# A helical minibinder against a bacterial hemerythrin-like protein

Target, a bacterial hemerythrin-like domain-containing protein: MKATEILMQEHRLIEQVLDCLEEAACRLDDGEEIEAEFFIDAAEFVAGFADGSHHRKEEDILFVAMTAKDMPADSGPVAVMLHEHEEGRRLTAAFRSAAEQMKTGDTSAAMDVIQNVLDYVNLLREHIIKEDNVLFPMADQLVTGDDMRVVSRKFEQALAEDEASGEIKRYQELALKLSTALSVVT

Starting minibinder, 89 residues: SEEERERRKRRQERLYRLMLEIMEDLYEKREEKKREYEELIEELKKRGNEEARREIPRFERAVRRLEQQMKALSEWAEIIKEMLREVRQ

The site spans two stretches of the target. One runs through a loop carrying Asp70, Met71 and Pro72 into a helix with Pro77, Val80 and Met81. The other is helical and mixes nonpolar Ile129, Val134, Pro137, Met138 and Leu142 with polar Lys130, Asn133 and Gln141. Helix 1 of the binder reaches from target Asp70 to Asn133, while helix 2 sets its Trp76 between the two stretches.

The structures and binding outcomes described here are computed predictions, not measurements. Each step mutates the baseline, meaning the best design so far, and is compared with it. Mutations always refer to the binder.

## The surface around target Met138 and beyond

The first step, M19L in helix 1, is expected to enhance affinity. Leucine rests against target Met71 and Met138, just as methionine does. Nearby, binder Ile80 gains a contact with Met138 and binder Ile22 loses one. The branched, less flexible leucine may fit this nonpolar patch better, though its own contacts do not explain the gain. M19L joins the baseline.

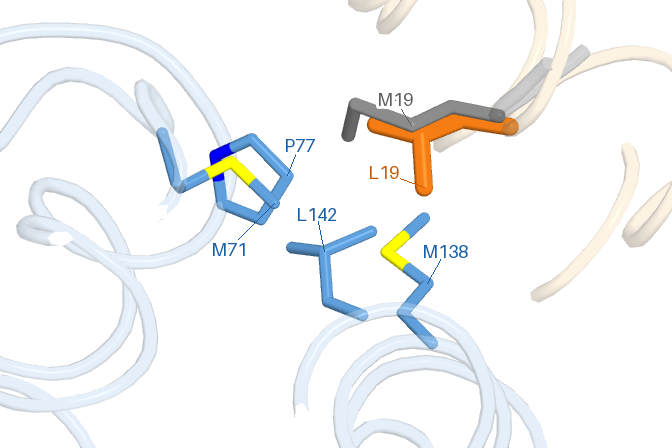
M19L, with the old side chain in gray, the new one in orange, and target Met71, Pro77, Met138 and Leu142 in blue. In every panel, a dashed line is a polar contact in that particular model; some don't hold up in repeat predictions, and the text doesn't count them.

Y16I+L26N, both in helix 1, is expected to reduce affinity sharply. In the baseline, binder Tyr16 lies against target Pro72 and binder Leu26 against target Pro137. The variant cannot be placed reliably on the target, so its contacts are unknown. Taking an aromatic ring away from one proline or putting a polar amide beside the other could each be costly. Neither mutation is kept.

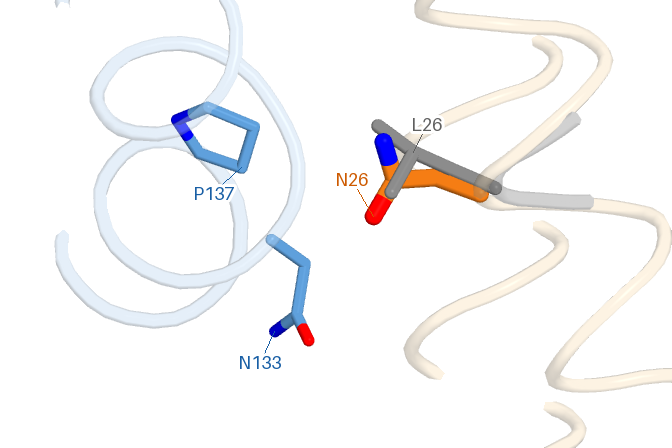
L26N beside target Asn133 and Pro137, with the variant superimposed on the baseline pose.

With E60Q in helix 2, predicted affinity is essentially unchanged. Neither glutamate nor glutamine makes a lasting contact with the target, which probably explains why removing the charge matters so little. The baseline retains Glu60.

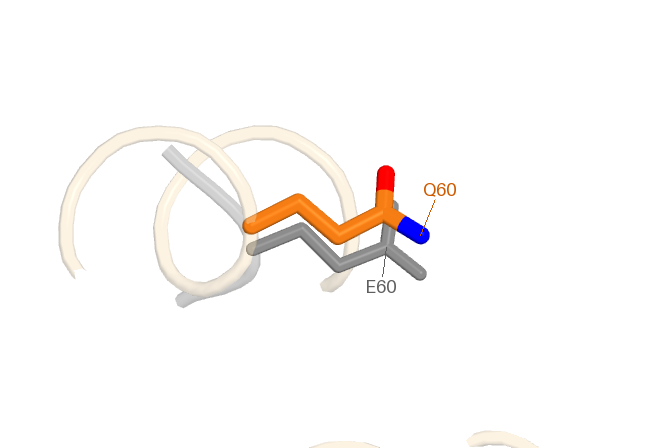
E60Q, with no target residue close enough to be drawn.

I22E in helix 1 is expected to reduce affinity greatly. Binder Ile22 touches target Gln141, whereas the glutamate variant has no dependable binding mode. The position also lies near target Pro137 and Met138, where a carboxylate would probably lose contact with water without finding a compensating charge. The mutation is dropped.

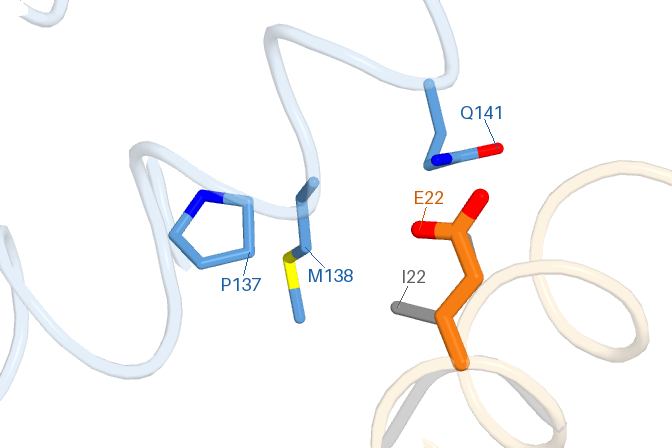
I22E near target Pro137, Met138 and Gln141, with the variant overlaid on the baseline pose.

## Helix 2 opposite target Ile129 to Val134

For Q69N, a large reduction in affinity is expected. Binder Gln69 sits against target Asn133, and with asparagine in its place the arrangement of the complex becomes uncertain. Asparagine keeps the amide but is one methylene shorter, which suggests that reach matters here. Gln69 stays.

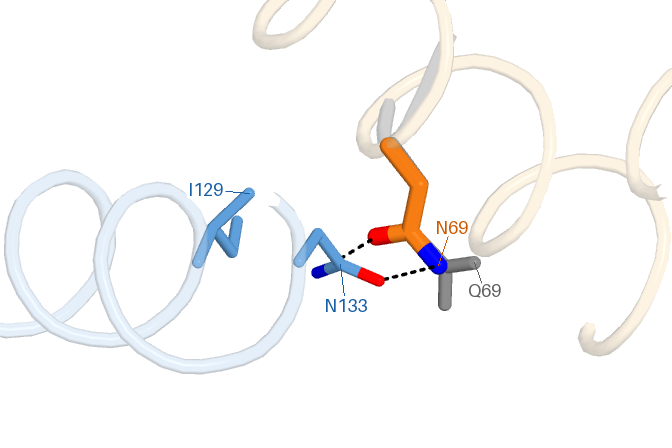
Q69N opposite target Ile129 and Asn133.

A72S is also expected to reduce affinity strongly. Binder Ala72 only grazes target Ile129, Lys130 and Val134, yet the serine variant yields no trustworthy complex. A hydroxyl may be poorly accommodated among the hydrocarbon parts of these side chains, so even a light contact can be sensitive to polarity. Serine is not adopted.

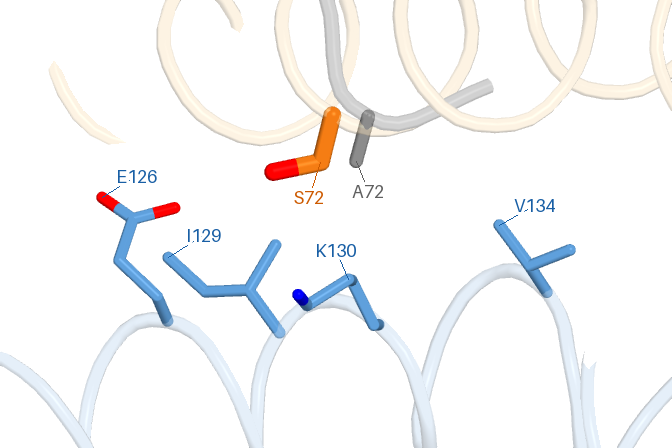
A72S among target Glu126, Ile129, Lys130 and Val134.

## The target's Asp70 loop and the neighbouring helical face

Y16H is expected to reduce affinity. Binder Tyr16 packs against target Pro72, while histidine merely brushes it. Binder Gln12 gains a hydrogen bond to the backbone of target Asp70, but binder Ile80 and Met83 lose their respective contacts with target Met138 and Pro77. Aromatic rings pair well with proline, and the smaller, more polar imidazole probably covers it less effectively. The baseline keeps Tyr16.

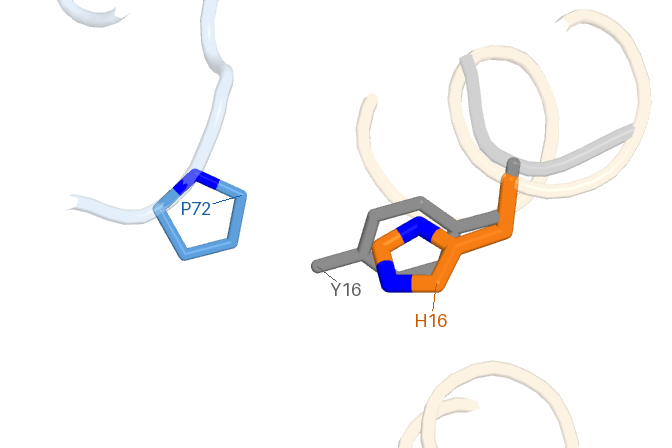
Y16H next to target Pro72.

Q12M+L73Y, with a mutation in each helix, is expected to reduce affinity substantially. Binder Gln12 lightly touches target Asp70 and Pro72, and methionine makes similarly faint contact with Asp70, Met71 and Leu142. Binder Leu73 rests on target Val134, whereas tyrosine meets Ile129 and Asn133, and the whole binder shifts.

In the new pose, binder Arg8 and Arg65 form salt bridges with target Asp70 and Asp19, respectively, and binder Leu15 reaches target Gln141. However, Asp70 loses its bridge to binder Arg11 and its contact with Leu15, and binder Tyr16 leaves Pro72. The bulky tyrosine may force the shift, but the effects of the two mutations cannot be separated. Both are discarded.

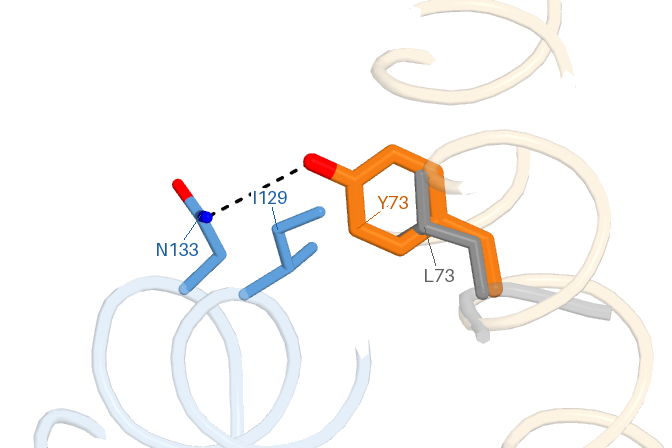
L73Y with target Ile129 and Asn133, the baseline binder being superimposed on the new pose.

R11Q in helix 1 is expected to reduce affinity. Binder Arg11 forms a salt bridge with target Asp70, while the shorter, neutral glutamine finds no stable partner. Binder Met83 also loses contact with target Pro77. The missing charge pair is the likeliest cause, and Arg11 is retained.

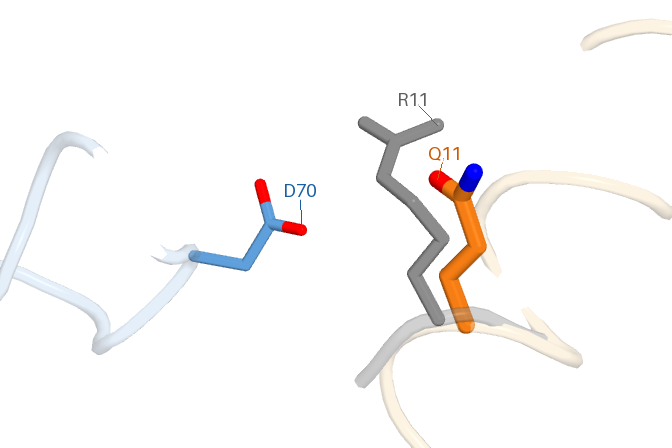
R11Q facing target Asp70.

## Contacts around target Pro137 and Gly76

I22L is expected to enhance affinity greatly. Where binder Ile22 contacts only target Gln141, leucine lies against Pro137, Met138 and Gln141. Binder Leu18 also reaches Gln141, and binder Gln12 forms a hydrogen bond to the backbone of target Asp70. Moving the side-chain branch one carbon outward appears to fit this surface better, and leucine generally favors a helix more than isoleucine does. Together with I22E, this suggests that both nonpolar character and shape matter here. The baseline now carries M19L+I22L.

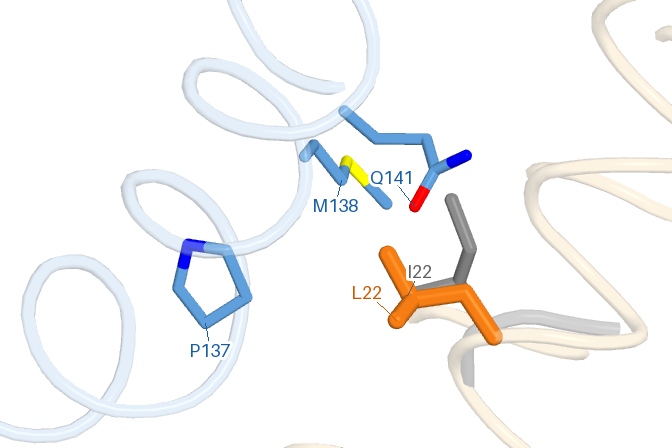
I22L against target Pro137, Met138 and Gln141.

M83R in helix 2 brings a large expected reduction in affinity. Binder Met83 covers target Pro72, Gly76 and Pro77, and arginine exchanges that packing for a hydrogen bond to target Ser75. The bond from binder Gln12 to the Asp70 backbone also disappears. The new polar contact apparently cannot repay the loss of nonpolar packing, and Met83 stays.

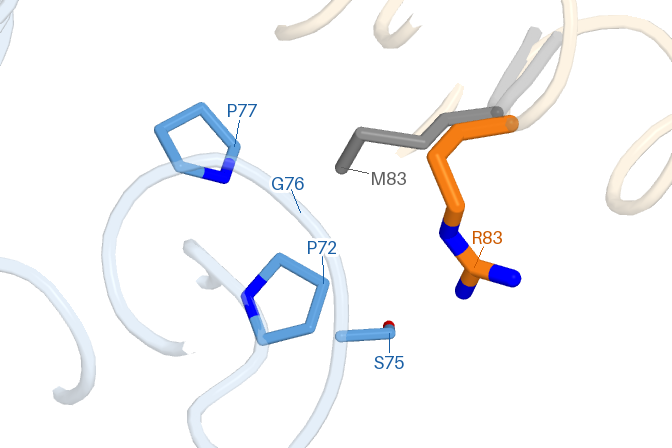
M83R beside target Pro72, Ser75, Gly76 and Pro77.

## The patch at target Asn133 and Val134

Q69D is expected to reduce affinity markedly. Aspartate preserves the contact that binder Gln69 makes with target Asn133 and even adds a hydrogen bond, so the contacts do not explain the result. Asparagine and aspartate are both shorter than glutamine, making length a plausible shared cause, and the charge may add a cost of its own. The mutation is not carried forward.

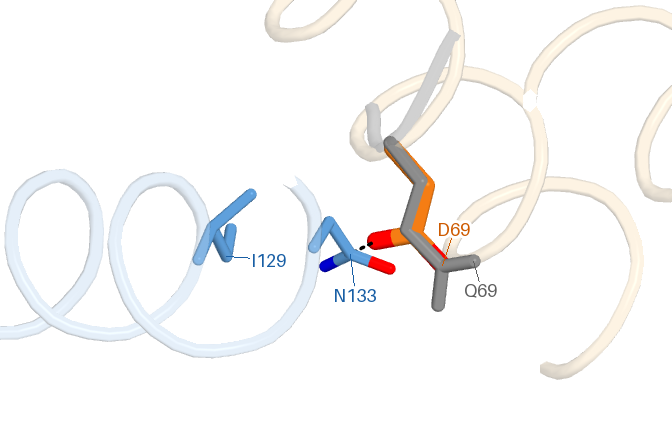
Q69D opposite target Ile129 and Asn133.

For R30V in helix 1, the expected reduction in affinity is again large. Binder Arg30 donates a hydrogen bond to target Asn133, whereas valine has no persistent contact with the target. Binder Gln12 also loses its bond to the target Asp70 backbone. Valine is short and has no side-chain donor, so this position probably needs polar reach. The baseline keeps Arg30.

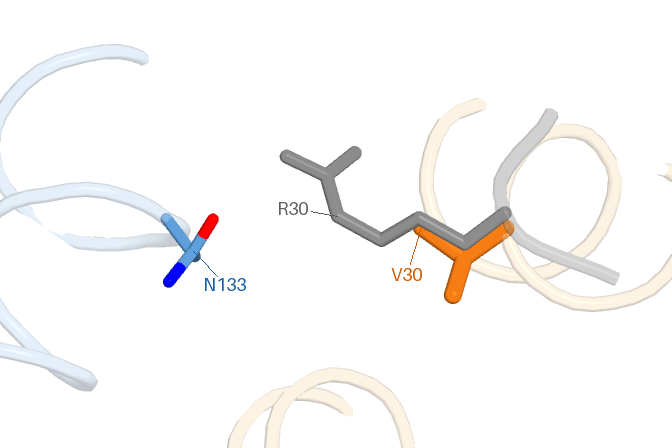
R30V near target Asn133.

M23Y, also in helix 1, is expected to reduce affinity sharply. In the baseline, binder Met23 contacts target Met138, while tyrosine contacts Val134 instead. Binder Leu15, Tyr16 and Trp76 lose touch with target Asp70, Pro72 and Val80, respectively. These scattered losses suggest that a rigid ring disturbs the seating of both helices where flexible methionine can adapt. Met23 remains.

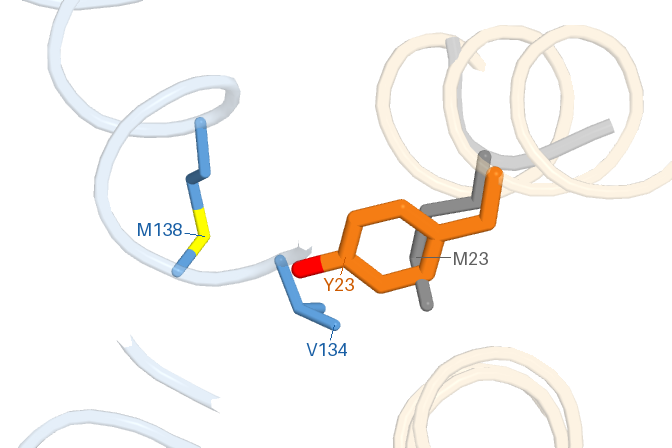
M23Y with target Val134 and Met138.

## The flanks of binder Trp76 and the early turns of helix 1

A72V+I79M in helix 2 is expected to enhance affinity. Binder Ala72 only skims target Ile129, Lys130 and Val134, whereas valine packs against Lys130. Likewise, methionine turns the faint contact of binder Ile79 with target Gly76 and Pro77 into closer packing. Both plausibly fill spare room on either side of binder Trp76, and valine does so without the polarity of the serine tried earlier. Neither is tested alone, so the gain belongs to the pair, and both enter the baseline.

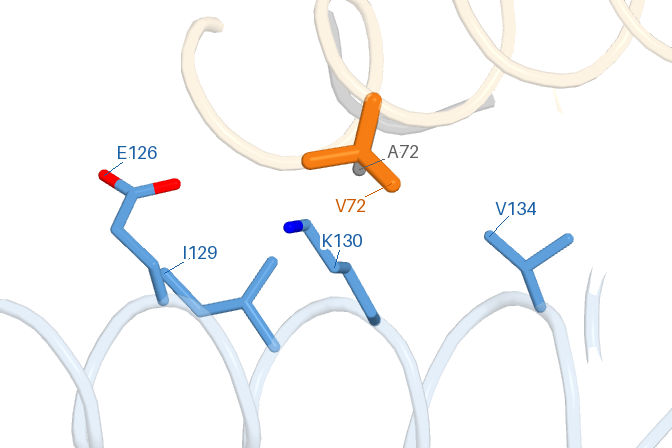
A72V among target Glu126, Ile129, Lys130 and Val134.

Q12M+L15F in helix 1 is expected to reduce affinity strongly. Methionine touches target Asp70 but cannot make the backbone hydrogen bond that binder Gln12 provides. Binder Leu15 contacts target Asp70 and Leu142, while phenylalanine spreads over Met71, Met138, Gln141 and Leu142. Binder Val72 gains target Ile129, but binder Arg11, Tyr16 and Leu18 lose their packing against target Asp70, Pro72 and Gln141, respectively. The lost hydrogen bond, crowding by the ring, or both may be responsible. The pair is rejected.

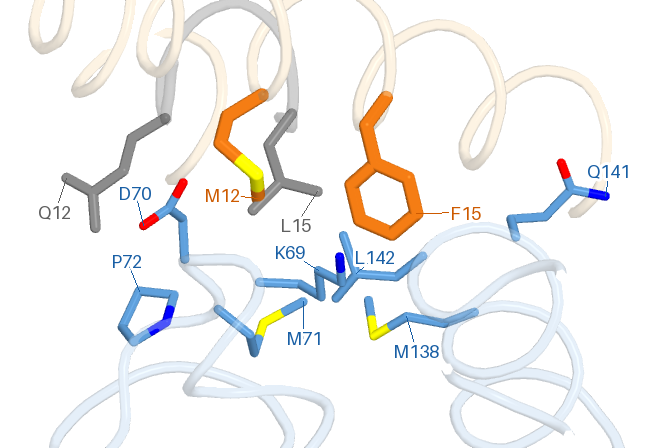
Q12M+L15F with target Lys69, Asp70, Met71, Pro72, Met138, Gln141 and Leu142.

## The interface as a whole

The best design carries M19L+I22L+A72V+I79M. Its interface is predicted with confidence, and the mutations together are expected to enhance affinity greatly over the starting design.

Final sequence: SEEERERRKRRQERLYRLLLELMEDLYEKREEKKREYEELIEELKKRGNEEARREIPRFERAVRRLEQQMKVLSEWAEMIKEMLREVRQ

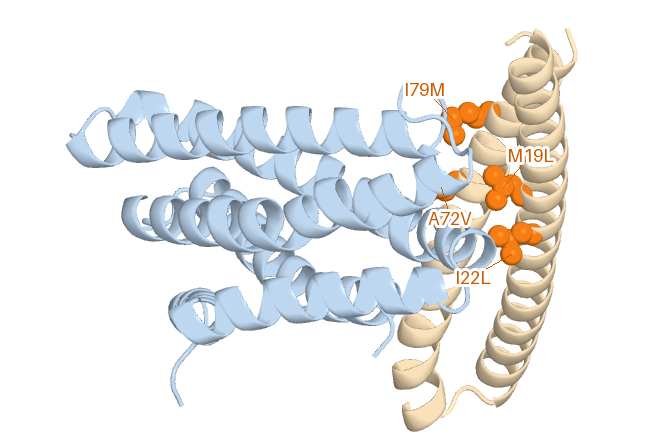
The final complex, with the target in pale blue, the binder in pale orange, and the side chains that differ from the start as orange spheres.

The predictions favor a closely fitted nonpolar core. On helix 1, this means leucine at binder positions 19 and 22 and flexible methionine at 23 around target Met138, flanked by binder Leu15, Leu18 and Leu26. On helix 2, binder Leu73 covers target Val134, and binder Trp76 lies among target Pro77, Val80, Met81, Lys130, Val134 and Leu135, although no step tests that tryptophan. Beside it, binder Val72 and Met79 are favored as a pair. Target Pro72 and Pro77 are best served by broad packing surfaces, with binder Tyr16 on the first and Met83 across both.

At the edges, the predictions favor long polar side chains: binder Arg11 for a salt bridge to target Asp70, and binder Arg30 and Gln69 to reach target Asn133. Binder Gln12 adds a modelled hydrogen bond to the Asp70 backbone, though its contribution is never isolated.

The predictions disfavor charge at binder positions 22 and 83, a hydroxyl at 72, a bulky ring at 23, and shorter side chains at 11, 16, 30 and 69. Aromatic rings at 15 and 73 and asparagine at 26 are also suspect, on evidence from paired mutations only. Overall, modest changes in nonpolar shape are expected to serve this target better than new hydrogen bonds or larger rings gained at the expense of existing packing.